A lysine on a surface loop sits at the heart of this site, and the starting antibody surrounded its positive charge with acidic side chains. The target is the ribosomal processing cysteine protease Prp from Eubacteriaceae, and the binder is an antibody Fv. Every structure and binding outcome here is a prediction from modeled complexes, not a measurement.

Target: MIQINVWEDEEQKIKKFLVKGHAGYGEEGWDIVCSAVSALTIATLNGLTEYVSIPLDIEIEDGYVYCAITTKMSKLQTIQSQAILQTMKLAFENIVDEYGEYVKMDKMKI

Starting design: VH: QVQLQESGAEVMKPGASVKISCKATGYTFTDYDLEWMKQRPGGGLEYIGEIDPEDGKTYYNEKFKGKATFTADTSSNTAYMQLSSLTSEDSAVYYCARDENGAEYWGQGTTLTVSS VL: DIELTQSPATLSVTPGDSVSLSCRASQSITKNLHWYQQKSHEPPRLLIKYATTLESGIPSRFSGSGSGTDFTLSINSVETEDFGMYFCGQWTLDSVTFGGGTKLEIK

Co-folded model of the target and the binder:
């Protein structure tokens, strides 16, 4: 089971997220659910660090990715980061809808 | 060219109020937060707070709550900081700055002198 | 609040020397640290953003390093135009704070 936690503020802006566990849909290296979640997670991290160019509090280990925004962001950086993060959240929701036996997502308040 | 033009130097008496302006040119005024900083004689820089010109939302450093009040006029692309109940501790140079990647553009500074 | 401590307070050097300026944060700020130059009667000028990224138009003799709590601004072969004050500043969600500055002066 992959557990996804997304923390939102009062304006529903994403400030941090956690992706942990393994889907168990297929064999290691051939699990399309793990691959889809991993690709979205990595693309999101790269978009925030390389395109928006903000530092992140990141912890990455096997079966564990944590990301938090602790930078006071400009208005432009806020718009850009939320577009990337909300895209990630929507894609995760679609995966949960299709593979809900292997992936779940909880929305948390900050 | 991004430019922030502040109003001229002010000499004020204790207990008065002053309003410092910051006119923005060379960019879309409502796209960026505008920050205010204080620099006392001796060089120490302090963050006073910021305003989002699009909706008027403000944030104030606790030290300056009740001292500073921010407004913005989108028709003139001008931000304002009012300082109230002036004391000699308010004598400083005041800067406005545009907030992107840690204040990339600064106004020229407004010198405020509070003396009896 | 996060305190930034700059050292030394003053550096006296000859043009052509290479120097390093220190900024230490009271707690980890990751790479949320910016370096500014300020000359007399001028506003601060951004040199380095996010500890290591050189701002557009700044000469390549300036560089930044560090992460967490310890940060360094390096100037390779100081030029006469480089003399003045240098500040570090940080923008985290909890606070915006500045160091006390390092004065770079001609020996």
């Amino acid at each position: 089971m992959i557990q996804i936690n997304v923390w939102e503020d009062e304006e529903q802006k994403i400030k941090k997220f956690l992706v942990k566990g393994h889907a168990g849909y297929g064999e290691e290296g051939w699990d399309i659910v793990c691959s889809a979640v991993s690709a979205l997670t990595i693309a999101t991290l790269n978009g925030l660090t390389e395109y928006v160019s903000i530092p992140l509090d990141i912890e990455i280990e096997d079966g564990y990715v944590y990301c938090a925004i602790t930078t006071k962001m400009s208005k432009l950086q806020t718009i850009q980061s939320q577009a990337i993060l909300q895209t990630m959240k929507l894609a995760f929701e679609n995966i949960v809808d299709e593979y809900g036996e292997y992936v779940k997502m909880d929305k948390m308040k900050i | 060219q991004v430019q922030l033009q502040e109003s001229g130097a002010e000499v004020m008496k204790p207990g008065a109020s002053v309003k410092i302006s910051c006119k923005a040119t060379g960019y879309t005024f409502t796209d960026y937060d505008l920050e205010w900083m204080k620099q006392r004689p001796g060089g120490g820089l302090e963050y006073i707070g910021e305003i989002d010109p699009e909706d008027g939302k403000t944030y104030y450093n606790e030290k300056f709550k009740g001292k500073a009040t921010f407004t913005a006029d989108t028709s003139s692309n001008t931000a304002y900081m009012q300082l109230s109940s002036l004391t000699s501790e308010d004598s400083a140079v005041y800067y406005c700055a545009r907030d992107e990647n840690g204040a990339e553009y600064w106004g020229q500074g407004t010198t405020l002198t509070v003396s009896s | 609040d996060i305190e930034l401590t700059q050292s030394p307070a003053t550096l006296s050097v000859t043009p052509g020397d290479s120097v390093s300026l220190s900024c230490r944060a009271s707690q980890s700020i990751t790479k949320n640290l910016h370096w500014y130059q300020q000359k007399s009667h001028e506003p601060p000028r951004l040199l380095i953003k996010y500890a290591t990224t050189l701002e557009s138009g700044i000469p390549s003799r300036f560089s930044g390093s560090g992460s967490g709590t310890d940060f360094t601004l390096s100037i390779n072969s100081v030029e006469t135009e480089d003399f003045g004050m240098y500040f570090c500043g940080q923008w985290t969600l909890d606070s915006v704070t500045f160091g006390g500055g390092t004065k770079l002066e001609i020996k």

Binder residues carry H: or L: for the heavy or light chain, target residues have no prefix, and numbering runs sequentially along each chain.

That central lysine, Lys72, formed salt bridges with H:Glu35, H:Glu50 and H:Asp99. Nearby, Lys75 paired with H:Asp52 and H:Glu54, while the light chain covered Pro55, Thr70 and Thr71. Each mutant was compared with the parent, meaning the best design up to that point.

With L:W91A + L:L93D, computed binding went up. Both positions lie in CDR-L3. Alanine kept the tryptophan's backbone hydrogen bond and packing with Lys72, so neither required the large ring. L:Asp93 gave up the leucine's packing on Thr70 and Thr71, preserved the backbone hydrogen bond to Thr70, and added a salt bridge to Lys15. That charge pairing may have helped, but the mutations were never tested separately. This mutant became the parent.

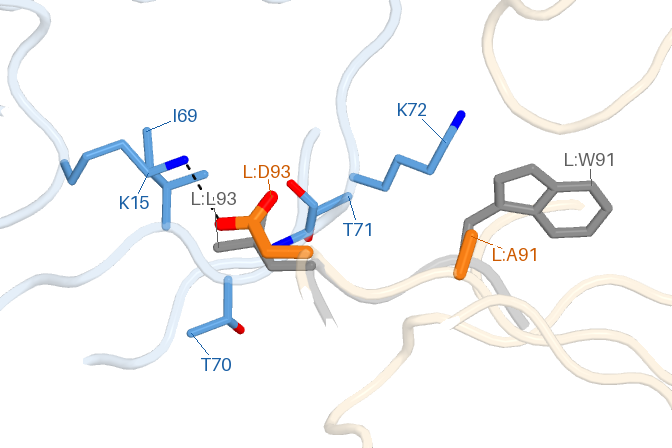
L:W91A + L:L93D beside Lys15, Thr70, Thr71 and Lys72, with old side chains in gray, new ones in orange and target residues in blue. Each close-up shows one of several predicted models, with close polar atoms joined by dashes; the discussion ignores those that don't recur across predictions.

L:T92I, between those positions, ranked far worse. The threonine had only grazed Thr70 and Lys72. Isoleucine replaces its hydroxyl with a larger, nonpolar group, but the mutant could not be placed on the target with confidence, so its contacts and the cause of the drop remained unknown.

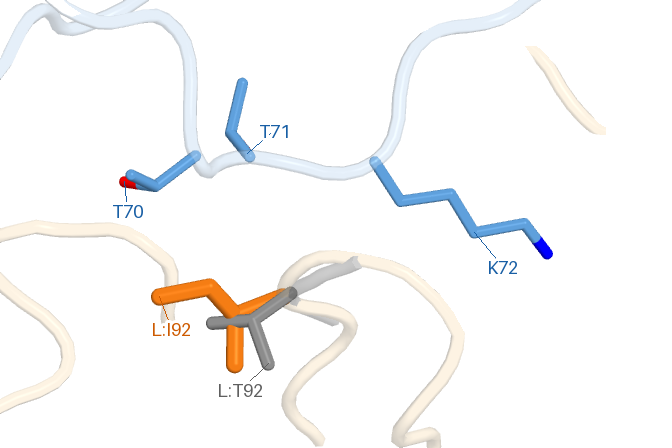
L:T92I with the target's Thr70, Thr71 and Lys72.

H:Y32W left predicted binding essentially unchanged. Tyrosine at this CDR-H1 position made only glancing contact with Lys75, and so did tryptophan. The larger ring apparently found no more surface to use, and the parent stayed as it was.

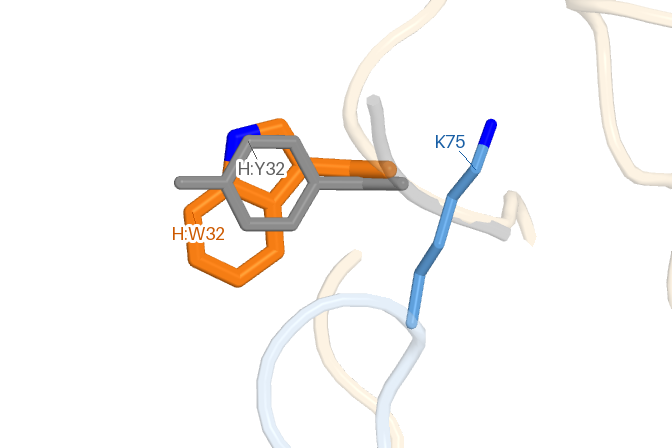
H:Y32W near Lys75.

L:N32G, in CDR-L1, was predicted to be damaging. The asparagine had both lain against Thr71 and hydrogen-bonded to it, whereas glycine hardly reached it. L:Asp93 also lost its backbone bond to Thr70, and L:Val96 its packing on Lys72. Removing this side chain seems to have loosened the neighboring CDR-L3 too.

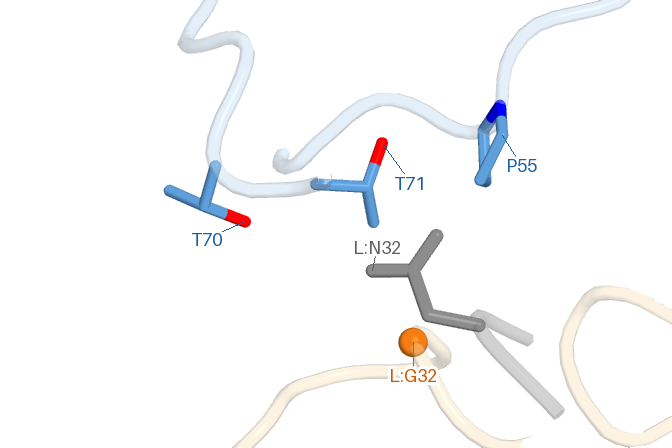
L:N32G with Pro55, Thr70 and Thr71.

L:Y50L was expected to be a weaker binder. The CDR-L2 tyrosine did two jobs, resting against Pro55 and hydrogen-bonding to Gln77. Leucine still covered the proline, but it has no polar group to offer the glutamine. Hydrophobic contact alone appeared to be insufficient here.

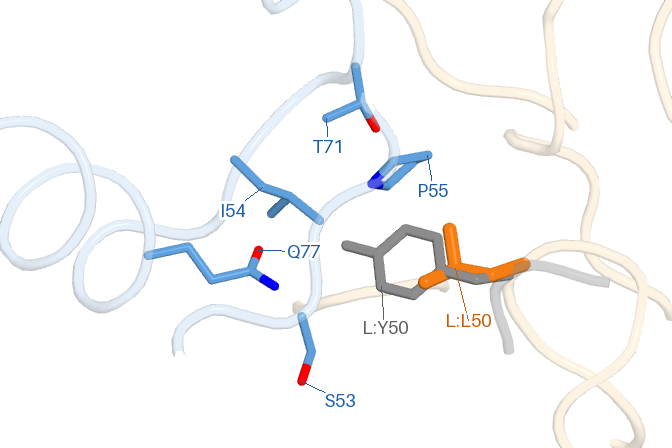
L:Y50L with Pro55, Thr71 and Gln77.

Predicted binding was improved by L:T30N. Threonine at this CDR-L1 position had simply leaned on Asp57. Asparagine hydrogen-bonded to Asp57 and to the backbone of Leu56, and L:Asp93 gained packing on Thr70. An amide reaches farther than threonine's hydroxyl and can both donate and accept hydrogen bonds, which probably suited this polar patch. The mutation was carried forward.

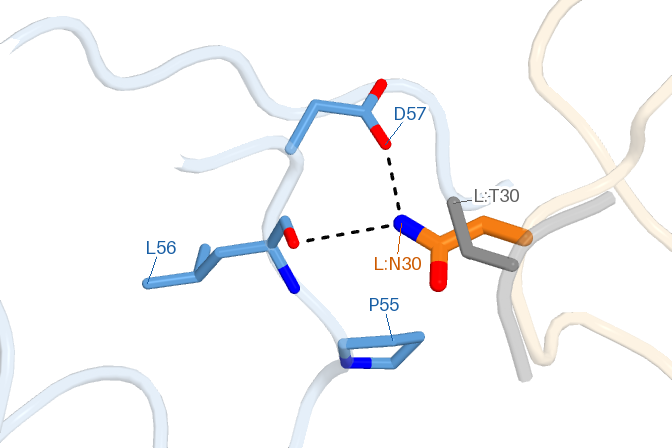
L:T30N beside Pro55, Leu56 and Asp57.

H:G102F sent computed binding sharply down. Neither residue made steady contact with the target from this CDR-H3 position, but the surroundings shifted. H:Asn101 left Gln77 to bond with Thr71 and the Lys72 backbone, H:Glu100 settled against Ser74, and H:Glu35 lost its salt bridge to Lys72. The loop may need glycine's small size or flexibility to hold its arrangement.

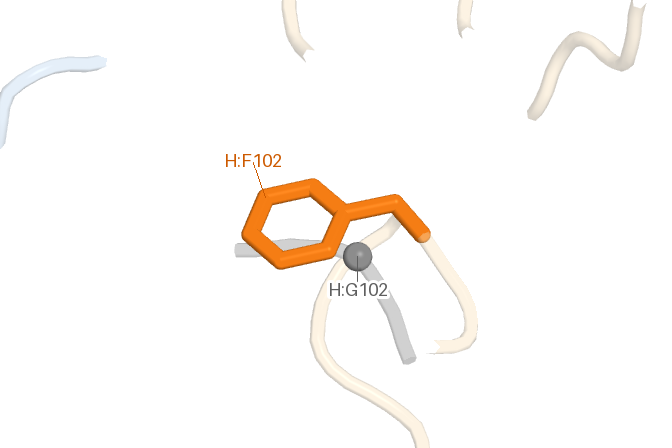
H:G102F, with no target residue close enough to be drawn.

The pair H:D33G + L:Y50S ranked much worse. In CDR-H1, glycine brushed Lys75 just as aspartate had. Serine, however, kept none of the tyrosine's contacts, which in this parent included Thr71 as well as Pro55 and Gln77. H:Asn101 again traded Gln77 for the Lys72 backbone, and the hydrogen bonds from L:Asn32 to Thr71 and L:Asp93 to Thr70 disappeared. Given the leucine result, losing the tyrosine is the likelier cause, though the glycine may have contributed.

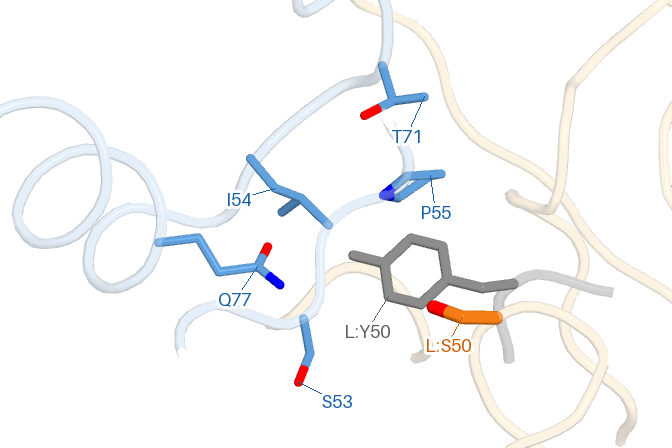
L:Y50S from the double mutant, with Pro55, Thr71 and Gln77.

H:T30N + L:V96I was predicted to be tolerated, with no clear gain, and was not kept. H:Thr30 in CDR-H1 bonded to Lys75 through its backbone, which asparagine did equally well. In CDR-L3, isoleucine pressed against Lys72 as valine had, preserving a nonpolar contact that suits a lysine's hydrocarbon stem.

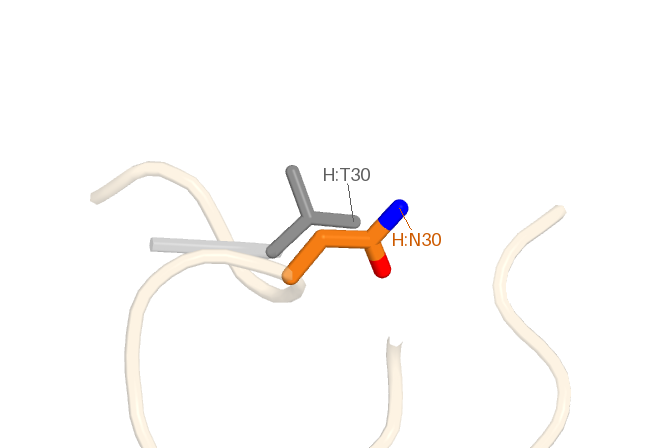
H:T30N from the double mutant, with no target residue near enough to be drawn.

For L:Y50W, predicted binding was greatly reduced. Tryptophan stayed on Pro55 but lost the Thr71 contact and the hydrogen bond to Gln77. L:Asp93 no longer packed against Thr70, although H:Glu100 picked up Ser74. Leucine, serine and tryptophan had all failed to bond with Gln77, suggesting that this spot favors tyrosine's particular geometry, a flat ring with a hydroxyl at its tip.

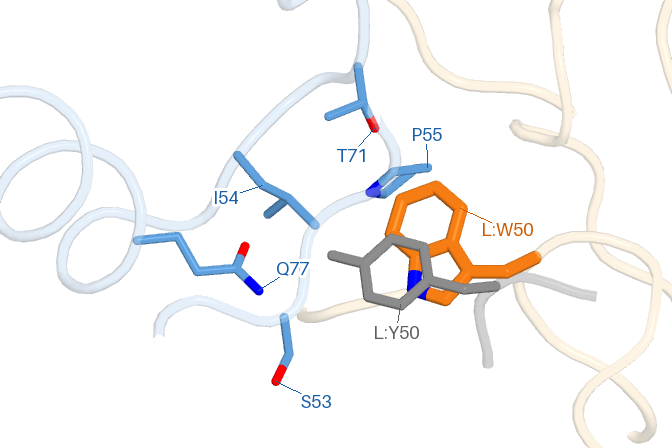
L:Y50W with Pro55, Thr71 and Gln77.

Computed binding fell with H:D99Q. The CDR-H3 aspartate had formed a salt bridge with Lys72, while neutral glutamine only skimmed Lys72 and Ser74. A new hydrogen bond from H:Glu100 to Ser74 did not make up the difference. The simplest reading is that negative charge was useful on this side of the lysine.

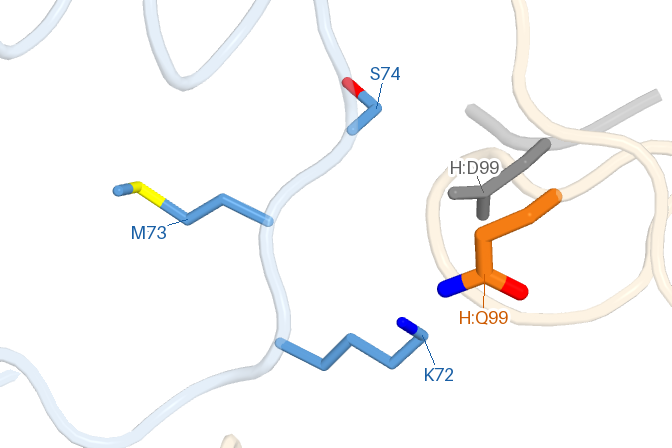
H:D99Q with Lys72, Met73 and Ser74.

H:E50P ranked about level with the parent and was not adopted. This CDR-H2 glutamate had also formed a salt bridge with Lys72, and proline made no lasting target contact. The contacts do not explain why this loss cost so little. Perhaps the remaining acids were enough, in which case the partners of Lys72 were not equally important.

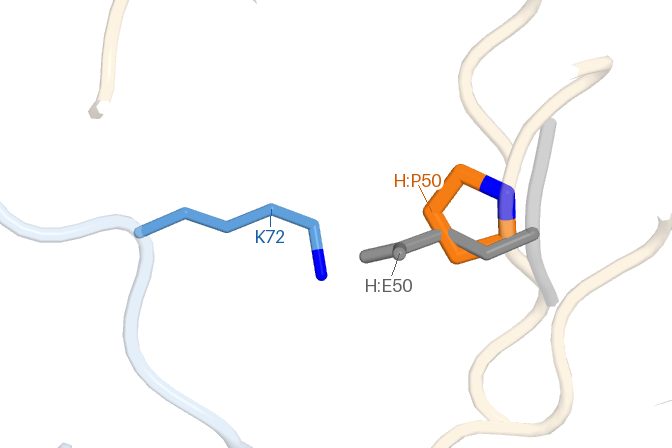
H:E50P near Lys72.

L:T92N was expected to bind more weakly. Threonine and asparagine both made only faint contact with Thr70, Thr71 and Lys72, so the interface offered no explanation. Isoleucine had kept threonine's branching and asparagine its polarity, yet both ranked lower. CDR-L3 may depend on the two properties together for its shape.

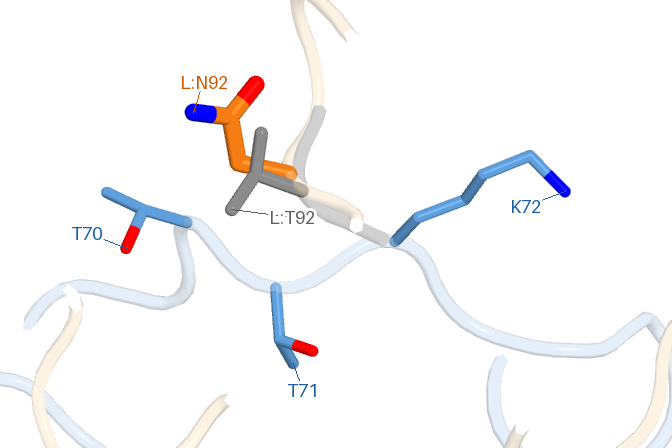
L:T92N with Thr70, Thr71 and Lys72.

L:N30F reduced predicted binding. Phenylalanine spread across Pro55, Leu56 and Asp57, and L:Asn32 gained a hydrogen bond to Thr70, but the asparagine's bonds to Asp57 and the Leu56 backbone were gone. Like the original threonine, the ring covered polar groups without pairing with them, which likely explains why both trailed asparagine.

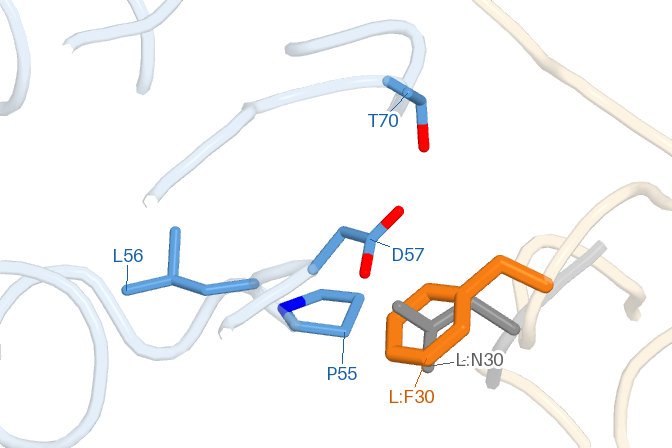
L:N30F against Pro55, Leu56 and Asp57.

H:D33Y was predicted to be advantageous. Aspartate had scarcely met Lys75, despite their opposite charges, whereas tyrosine packed against both Ser74 and Lys75. With H:Asp52 and H:Glu54 already answering the lysine's charge, a broad ring was plausibly more useful than another acid. This mutant became the new parent.

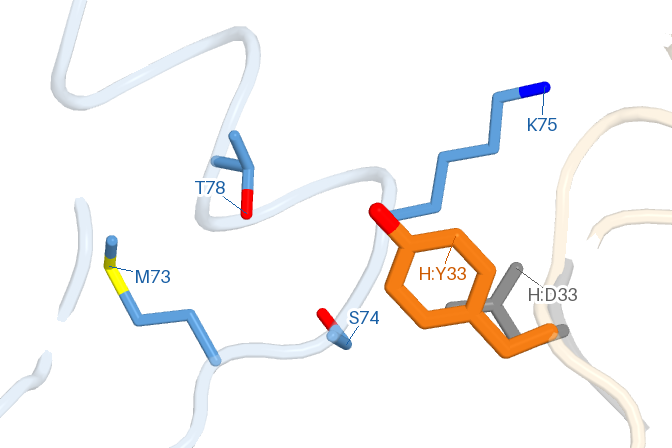
H:D33Y with Met73, Ser74, Lys75 and Thr78.

H:Y33Q then brought computed binding down. Glutamine lost the packing on Ser74 and Lys75 and made only slight contact with Met73. Since glutamine is neutral too, this supported the idea that tyrosine helped by filling space against the target, beyond simply removing a charge.

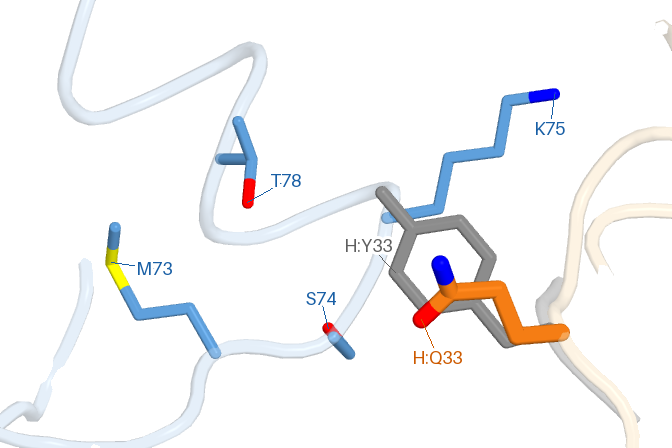
H:Y33Q with Met73, Ser74, Lys75 and Thr78.

H:N101D + L:K31W was expected to be a far weaker binder. Aspartate kept the CDR-H3 asparagine's hydrogen bond to Gln77. In CDR-L1, tryptophan lay against Pro55, which the lysine had only grazed in this parent, and H:Tyr47 gained contact with Lys72. These contacts do not account for the drop. Burying a new charge or accommodating a bulky ring could be costly, but neither mutation was tested alone.

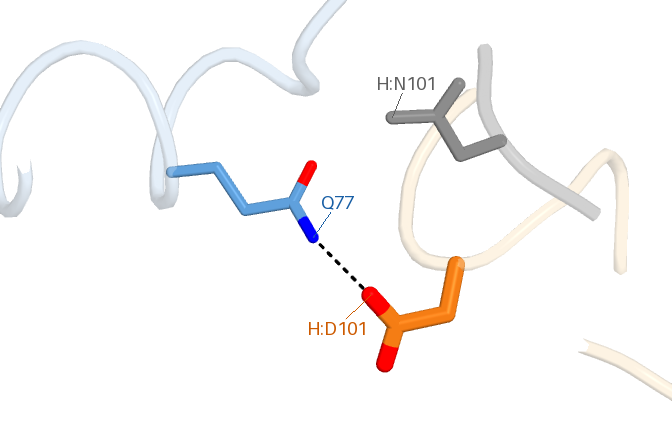
H:N101D near Gln77, with the old binder laid onto the new pose.

H:T30I + L:N32P ranked worse. Isoleucine preserved the backbone hydrogen bond to Lys75. Proline kept the packing on Thr71 but could not hydrogen-bond to it, while L:Lys31 gained packing on Pro55. That missing bond, also absent with glycine, is a reasonable suspect, although the effects of the two mutations could not be separated.

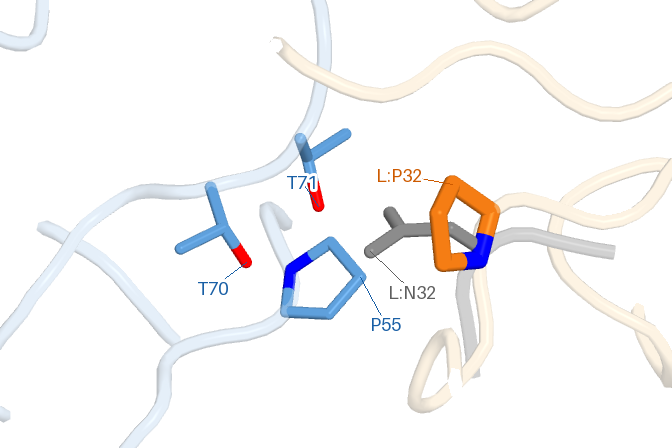
L:N32P from the double mutant, with Pro55, Thr70 and Thr71.

The best design overall was the parent that emerged from H:D33Y, carrying L:T30N + L:W91A + L:L93D + H:D33Y. It ranked far better than the start, and its interface was predicted with confidence.

Final design: VH: QVQLQESGAEVMKPGASVKISCKATGYTFTDYYLEWMKQRPGGGLEYIGEIDPEDGKTYYNEKFKGKATFTADTSSNTAYMQLSSLTSEDSAVYYCARDENGAEYWGQGTTLTVSS VL: DIELTQSPATLSVTPGDSVSLSCRASQSINKNLHWYQQKSHEPPRLLIKYATTLESGIPSRFSGSGSGTDFTLSINSVETEDFGMYFCGQATDDSVTFGGGTKLEIK

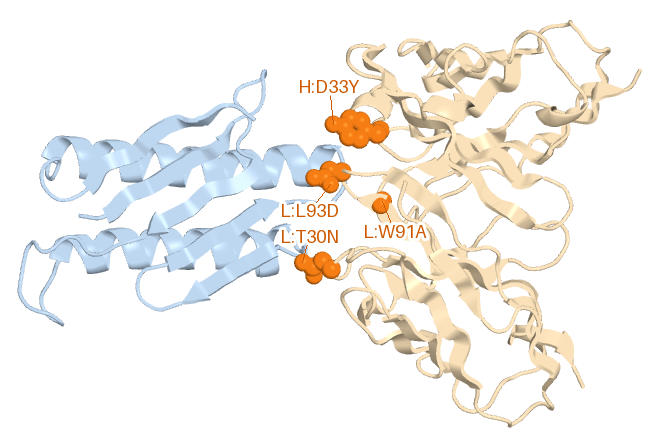
The whole final complex, with the target in pale blue, the binder in pale orange and the side chains that differ from the start as orange spheres.

For this target, the predictions favor acidic side chains around its lysines. In the final model, H:Glu35 and H:Glu50 paired with Lys72, H:Asp52 and H:Glu54 with Lys75, and H:Lys57 supplied the opposite pairing with Glu11. H:Glu50 appeared replaceable. H:Asp99 looked worth keeping, although its salt bridge was not evident in the final model, and neither was the one from L:Asp93 to Lys15.

Around these charges, the predictions favor tyrosine at H:33 to cover Ser74 and Lys75, and tyrosine at L:50 to span Pro55 and Gln77. Asparagine suits L:30, facing Leu56 and Asp57, and L:32, facing Thr71, while H:Asn101 provides another bond to Gln77. CDR-L3 holds Thr70 and Lys72 through its backbone, with alanine sufficient at L:91 alongside L:Asp93, and valine or probably isoleucine at L:96.

The changes to avoid are those that give up the hydrogen bonds at L:30, L:32 or L:50, even when nonpolar contact remains, and the combination H:N101D + L:K31W. L:Thr92 and H:Gly102 are also best left alone. They had little or no contact with the target, yet every replacement tried lowered predicted binding, possibly because they shape the loops that carry the interface.